The target is a ChrR-like cupin domain-containing protein from Pseudomonadota.

Target sequence: MILERQQDRQWAETAIPGMRLAAVWSANADGSYFVRFDEGARFPLHDHDGWEQILMLSGRIRFGEIELSAGDTLLLQQGEQHDAQALSDATFFVAHRGNITLLD

Starting minibinder: GRRLELRQTSPDEFQYAGLRIRFRDGEVEVEPDPDDPDAPVFDELSEAIQEELRRMVRALAEMYADDPERFFRQSGIYAQFSFQILIDAELAQ

Computed backbone of the complex, before any changes:
């Protein structure tokens, strides 16, 4: 059992401008984490070698051609490619199996 | 780019990308580790990037100075989205 309370959540910068992460757990290629984007932040086109389950918590984000807002969920499956762009300040949760590969 | 992994070598000591990370009495030490299997990757980096990587890894580990178990549980995703990107860009592989 791993409990991560919100007030203990550790946010850290990433190499992606305007993107911060708060990890919950990570083991091999599996894990879960929260993402915070500043408005206009972009995550480059990337591929998935497993699945990725997204839950939007606040704000609006374009994932590929799909716009998500609070309460929406998106399952990305092996071999699917997309980019992402924050349309506002936004926060979402990710649970995943497998790595991503940046495609430039 | 070869994916680099965070490895635990003792309850209070870890290896990542040729660096040894030690938690001792609420302090964090990060030093090059020639015994890390990934030491050749670290040695290929320029001196400037070696120092930047060491500084970034230390900064992350210091967030967990009193909780090396939580560091090990949580730091893998930061490695993927921060450290690995830096290393891959430097080595262009």
């Amino acid at each position: 059992m791993i409990l991560e309370r919100q007030q203990d959540r550790q946010w850290a910068e990433t190499a992606i401008p305007g993107m911060r992460l708060a990890a919950v757990w990570s083991a091999n290629a599996d894990g879960s984490y929260f993402v915070r984007f500043d408005e206009g932040a972009r995550f480059p086109l990337h591929d998935h070698d497993g699945w990725e389950q997204i839950l939007m918590l606040s704000g609006r984000i374009r994932f590929g051609e799909i716009e998500l807002s609070a309460g929406d969920t998106l399952l990305l499956q092996q071999g699917e490619q997309h980019d992402a762009q924050a349309l506002s300040d936004a926060t979402f949760f990710v649970a995943h199996r497998g790595n991503i590969t940046l495609l430039d | 780019g070869r994916r680099l992994e965070l490895r635990q070598t003792s309850p209070d000591e870890f290896q990542y990308a040729g660096l040894r990370i030690r938690f001792r009495d609420g302090e964090v030490e990060v030093e090059p580790d020639p015994d890390d299997p990934d030491a050749p990757v670290f040695d290929e980096l320029s001196e400037a990037i070696q120092e930047e990587l060491r500084r970034m890894v230390r900064a992350l580990a210091e967030m967990y100075a009193d909780d090396p178990e939580r560091f090990f549980r949580q730091s893998g995703i930061y490695a993927q989205f921060s450290f690995q990107i830096l290393i891959d860009a430097e080595l262009a592989q």

All structures and binding effects described here are computed predictions, not measurements.

## G76H+I77W

The first mutant, G76H+I77W, ranks worse than the starting design. In the binder's third helix, Gly76 only grazes target Ser26, while Ile77 rests against target Ala23 and Tyr33. With rings at both positions, the binder cannot be placed reliably. Crowding is plausible, but neither swap can be blamed alone.

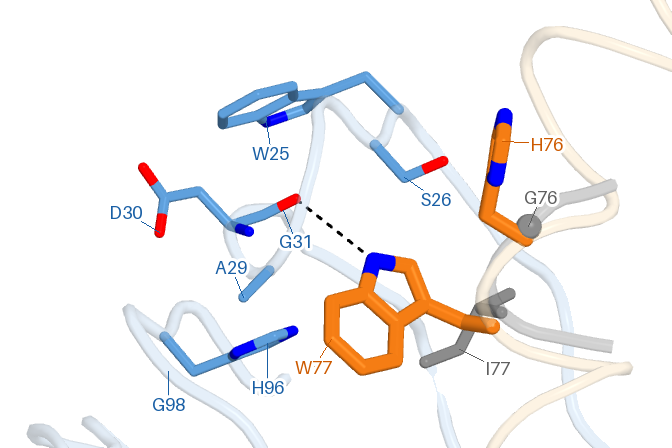
G76H+I77W, with old side chains in gray, new ones in orange and target residues, including Trp25, Ser26 and His96, in blue. Here and below, any dashes link polar atoms that lie close in one sampled model; some don't hold up in repeat predictions, and the text doesn't count them.

## S82A

S82A ranks worse than the start. Binder Ser82, farther along helix 3, lies against target Thr14, and the alanine version has no dependable predicted placement. Since the swap removes only a hydroxyl, that polar group probably helps seat the helix.

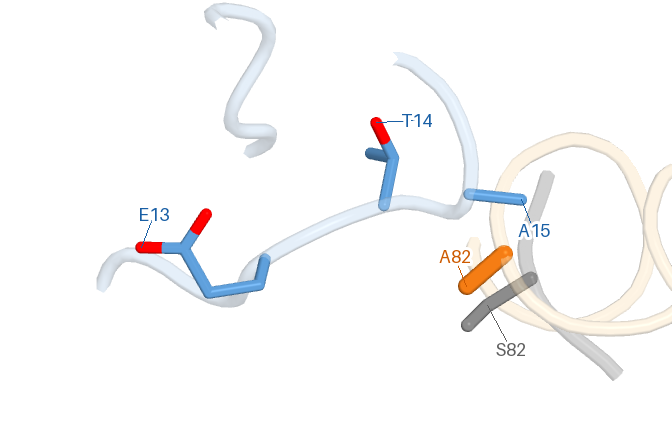
S82A beside target Glu13, Thr14 and Ala15.

## Y78D

With Y78D, the design ranks worse. Binder Tyr78 lays its ring against target Ala12, Leu21 and Ala23 and hydrogen-bonds to the backbone of Gln10, Leu21 and Ala23. The mutant's position on the target is uncertain. A short, charged aspartate likely suits this nonpolar patch poorly.

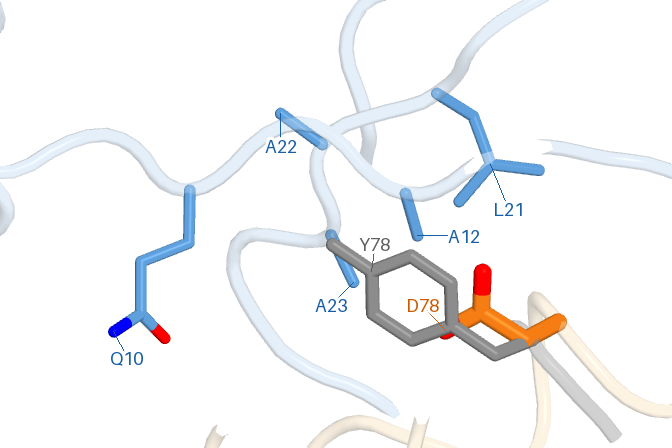
Y78D with target Gln10, Ala12, Leu21 and Ala23.

## G76P

G76P ranks about the same, so the start remains the current lead. Proline makes fuller contact with target Ser26 than glycine does, but binder Tyr78 loses its hydrogen bond to the target's Leu21 backbone. Proline also tends to strain helices, so gains and costs may cancel.

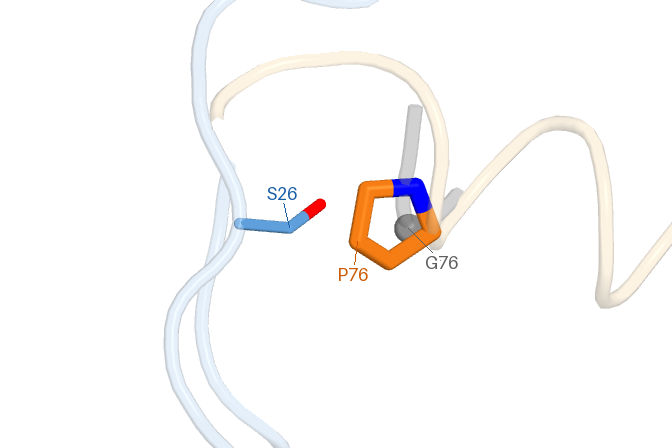
G76P next to target Ser26.

## I85W

I85W leaves the ranking essentially unchanged and is not kept. Binder Ile85 meets target Ala15 and Leu102, and tryptophan extends that reach to Ile16 and Pro44. Elsewhere, binder Gln80 gains a hydrogen bond to the target backbone at Ile100, while Tyr78 loses its bond at Gln10. The wider footprint brings no clear predicted benefit.

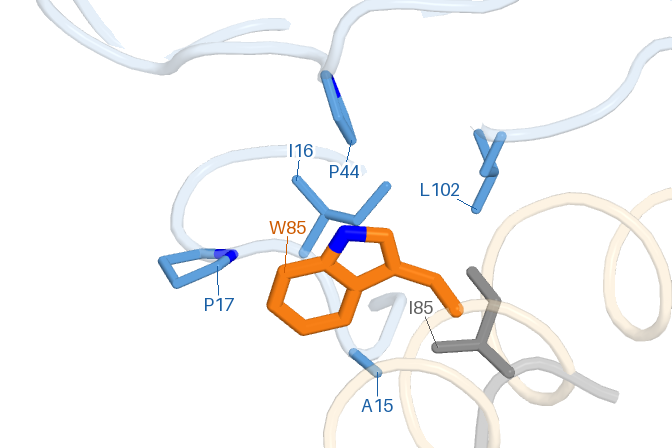
I85W among target Ala15, Ile16, Pro44 and Leu102.

## L60I

L60I ranks far better and becomes the current lead. In binder helix 2, Leu60 has no consistent contact with the target, whereas isoleucine settles against target Ala12. It is the same size but branches closer to the backbone, which may fit this spot better.

Helix 3 adjusts too. Binder Arg70 and Arg73 gain hydrogen bonds to target Gln10 and Ser26, respectively, and binder Gln74 meets target Val24, although Tyr78 gives up its bonds to the target backbone at Gln10 and Leu21.

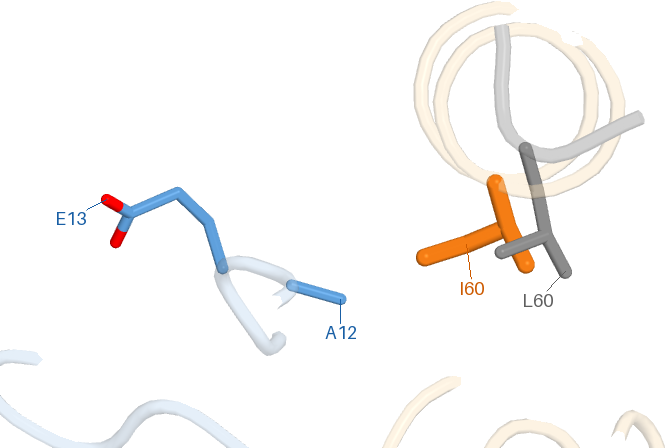
L60I near target Ala12 and Glu13.

## R3H+Q74H

The double mutant R3H+Q74H ranks better, and both swaps carry forward. In a binder loop, Arg3 touches target Ala29 and hydrogen-bonds to Asn99 and the Asn28 backbone, while His3 simply leans on Asn99. In helix 3, His74 preserves glutamine's hydrogen bonds to target Glu4 and the Val24 backbone but drops the bond to Ala23.

Helix 2 picks up contacts with target Glu13, including a salt bridge from binder Arg55, as binder Ser82 lets go of target Thr14 and Ala15. These mixed changes do not clearly explain the gain or show which swap provides it.

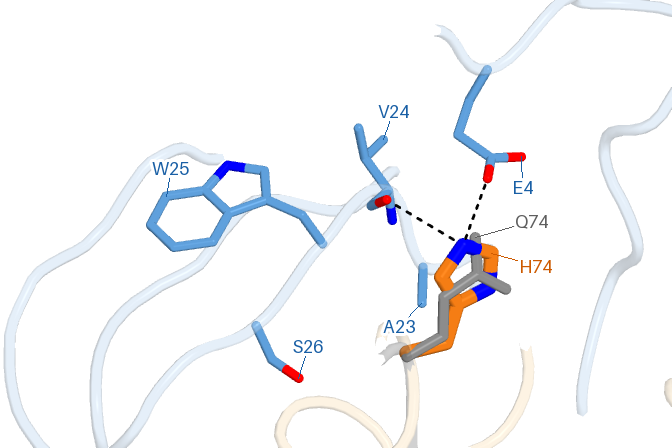
Q74H with target Glu4, Ala23, Val24 and Trp25.

## F72A

F72A ranks better and takes over as the current lead. Phenylalanine and alanine both merely skim target Ser26, so any benefit is probably indirect. Binder Tyr78 regains target Leu21, and binder Ser82 again touches target Thr14 and hydrogen-bonds to the Ala15 backbone, while the helix 2 contacts with Glu13 disappear. Removing the ring may let helix 3 settle more comfortably.

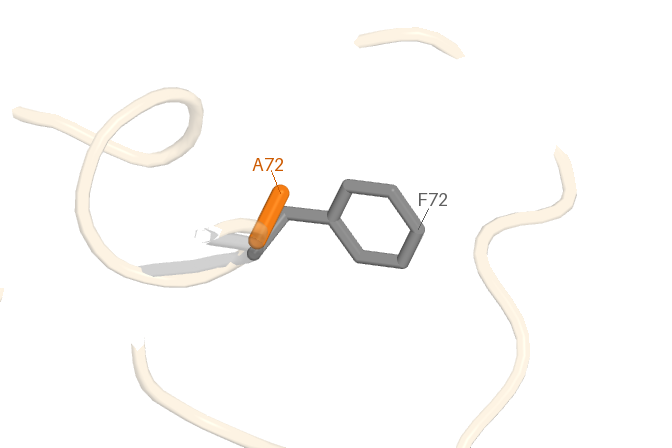
F72A, with no target residue close enough to be drawn.

## I77E+S82T

I77E+S82T ranks far worse. In the current lead, Ile77 nestles among target Ala23, Ser26, Gly31 and Tyr33, and Ser82 bonds to the target's Ala15 backbone. The mutant yields no trustworthy complex. Burying glutamate's charge could be costly, and threonine's extra methyl could crowd the target loop, but the effects cannot be separated.

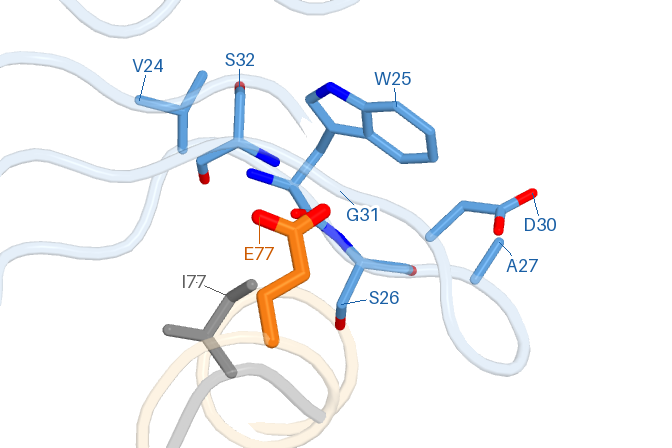
I77E laid onto the earlier design's pose, near target Trp25, Ser26, Asp30 and Gly31.

## Q80L

The Q80L mutant ranks worse. Binder Gln80 lightly brushes target Ala29, His96, Gly98 and Asn99, and leucine is similarly peripheral, no longer reaching Gly98. Binder Leu86 gains contact with target Ala15, but Ser82 loses its hydrogen bond there. This rather polar edge may offer leucine little to bury itself against.

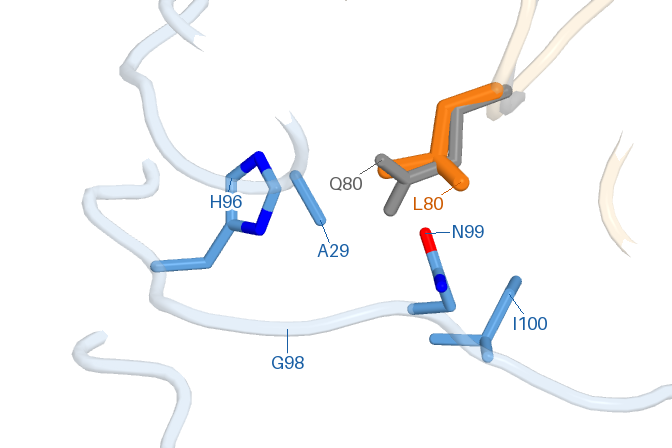
Q80L near target Ala29, His96, Gly98 and Asn99.

## I85Y

I85Y ranks worse than the current lead, where Ile85 touches target Ile16, Phe43 and Leu102. Tyrosine trades Phe43 for Ala15 and Pro44, giving the same footprint as tryptophan. Neither ring improves its parent design, which suggests that a compact hydrophobic side chain is enough here.

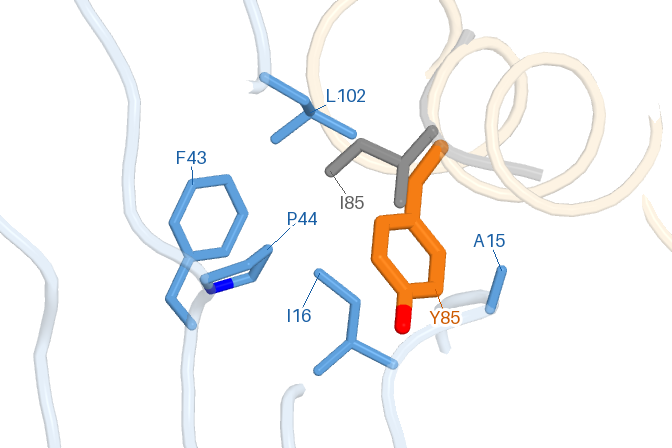
I85Y among target Ile16, Phe43, Pro44 and Leu102.

## H74Y

With H74Y, the design ranks far worse. Tyrosine keeps the hydrogen bond to target Glu4 and still touches Ala23 and Val24, but lacks histidine's bond to the Val24 backbone. Binder Met63 and Arg70 also lose their hydrogen bonds to target Gln10, as does Tyr78 to the target's Ala23 backbone. The longer side chain seems to disturb the surrounding polar network.

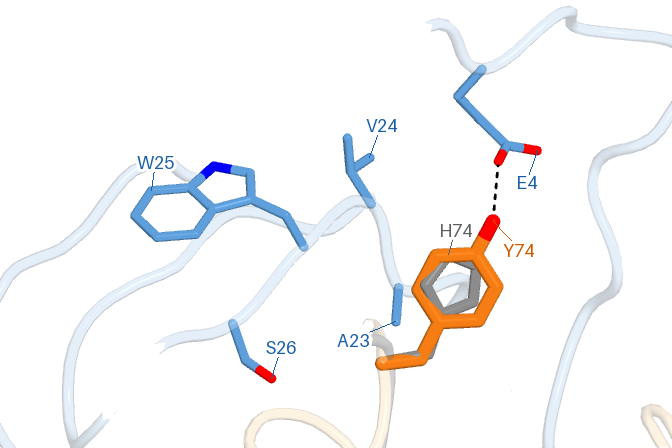
H74Y beside target Glu4, Ala23 and Val24.

## D88N

D88N ranks worse. Binder Asp88 has only a glancing contact with target Leu102, and asparagine has no persistent partner. Binder Gln80 even gains contacts with target Asn99 and Ile100, so the interface does not explain the drop.

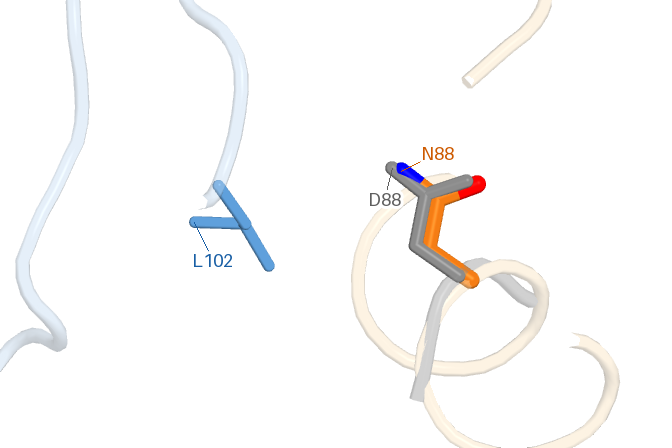
D88N near target Leu102.

## H3F+S82R

Together, H3F+S82R rank far worse. Binder Phe3 still touches target Asn99 but cannot make the hydrogen bond to Thr101 that His3 has in the current lead. Binder Arg82 bonds to the target backbone at Glu13 instead of Ala15, while Tyr78 loses target Leu21 and Ile85 loses target Ile16. Arginine's bulk may displace the helix, though either swap could contribute.

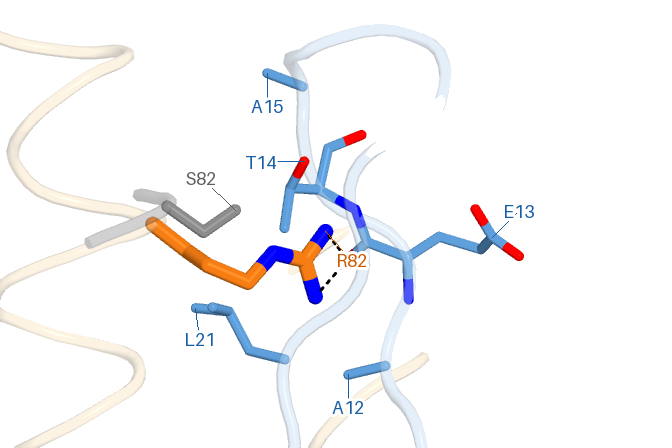
S82R with target Glu13, Thr14, Ala15 and Leu21.

## I77V+Y78L

I77V+Y78L ranks far worse. Binder Val77 keeps target Ala23 and Tyr33 and exchanges Ser26 and Gly31 for Leu21. Binder Leu78 hardly reaches target Ala12 and Leu21 and has no hydroxyl for the Ala23 backbone, and Ser82 loses its contacts too. Given Y78D, the missing tyrosine is a likely cause, but valine is never tested alone.

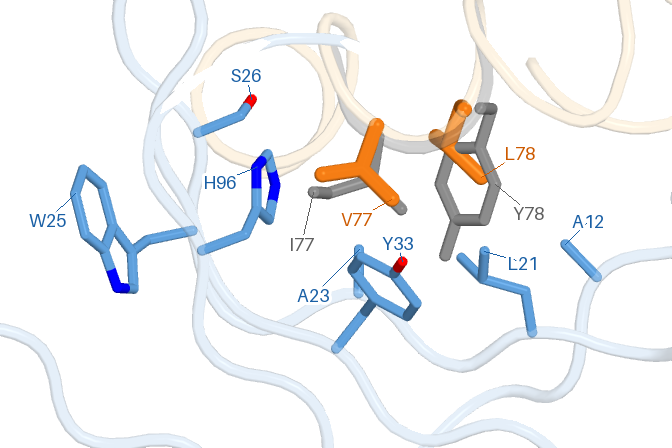
I77V+Y78L among target Ala12, Leu21, Ala23 and Tyr33.

## S82L

The S82L mutant ranks far worse. Leucine keeps contact with target Thr14 and adds Leu21, but sacrifices the hydrogen bond to the Ala15 backbone. Binder Met56, Ile60 and Tyr78 lose target Ala15, Ala12 and Leu21, respectively, as if the larger side chain props the surfaces apart.

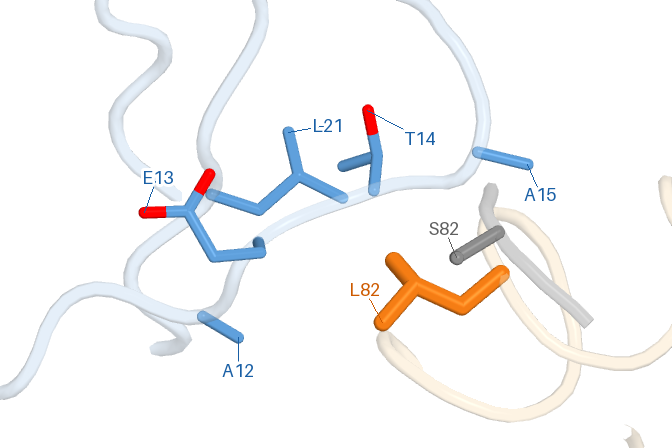
S82L beside target Ala12, Thr14, Ala15 and Leu21.

## S82G

S82G ranks worse. Glycine loses both the contact with target Thr14 and the bond to Ala15, leaving just a faint touch on Leu21. Binder Met56 also parts from target Ala15. Taken with alanine and leucine, this suggests that position 82 needs both small size and a hydroxyl.

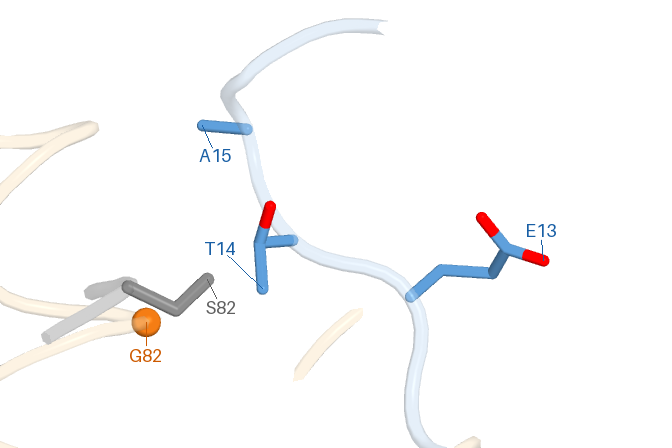
S82G near target Glu13, Thr14 and Ala15.

## What this target wants

The best design carries R3H+L60I+F72A+Q74H and ranks far better than the start, with a confidently predicted interface.

Final sequence: GRHLELRQTSPDEFQYAGLRIRFRDGEVEVEPDPDDPDAPVFDELSEAIQEELRRMVRAIAEMYADDPERFARHSGIYAQFSFQILIDAELAQ

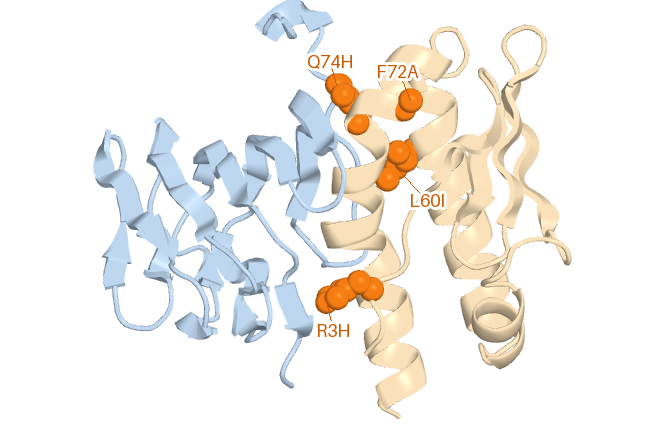
The final complex, with the target in pale blue, the binder in pale orange and side chains that differ from the start as orange spheres.

The predictions favor a hydrophobic face on binder helix 3. Ile77 covers target Ala23 and Tyr33, Phe81 meets target Tyr33, His96 and Ile100, and Ile85 reaches target Ile16, Phe43 and Leu102. Binder position 78 does best with tyrosine, which combines a broad ring with a hydrogen bond to the target backbone. From helix 2, a beta-branched Ile60 joins Met63 against target Ala12.

Around this core, they favor well-placed polar groups. Binder Arg70 and Arg73 form salt bridges with target Glu4, His74 bonds to target Glu4 and the Val24 backbone, and His3 reaches target Thr101. Serine is preferred at binder position 82 for its close fit to the target's Ala15 backbone. At the binder's margins, alanine outranks phenylalanine at 72, and Gln80 and Asp88 outrank their replacements.

The predictions argue against putting acidic residues into the hydrophobic face, placing tyrosine at 74, and either enlarging Ser82 or removing its hydroxyl. Extra aromatic bulk at 85 brings no expected gain in binding.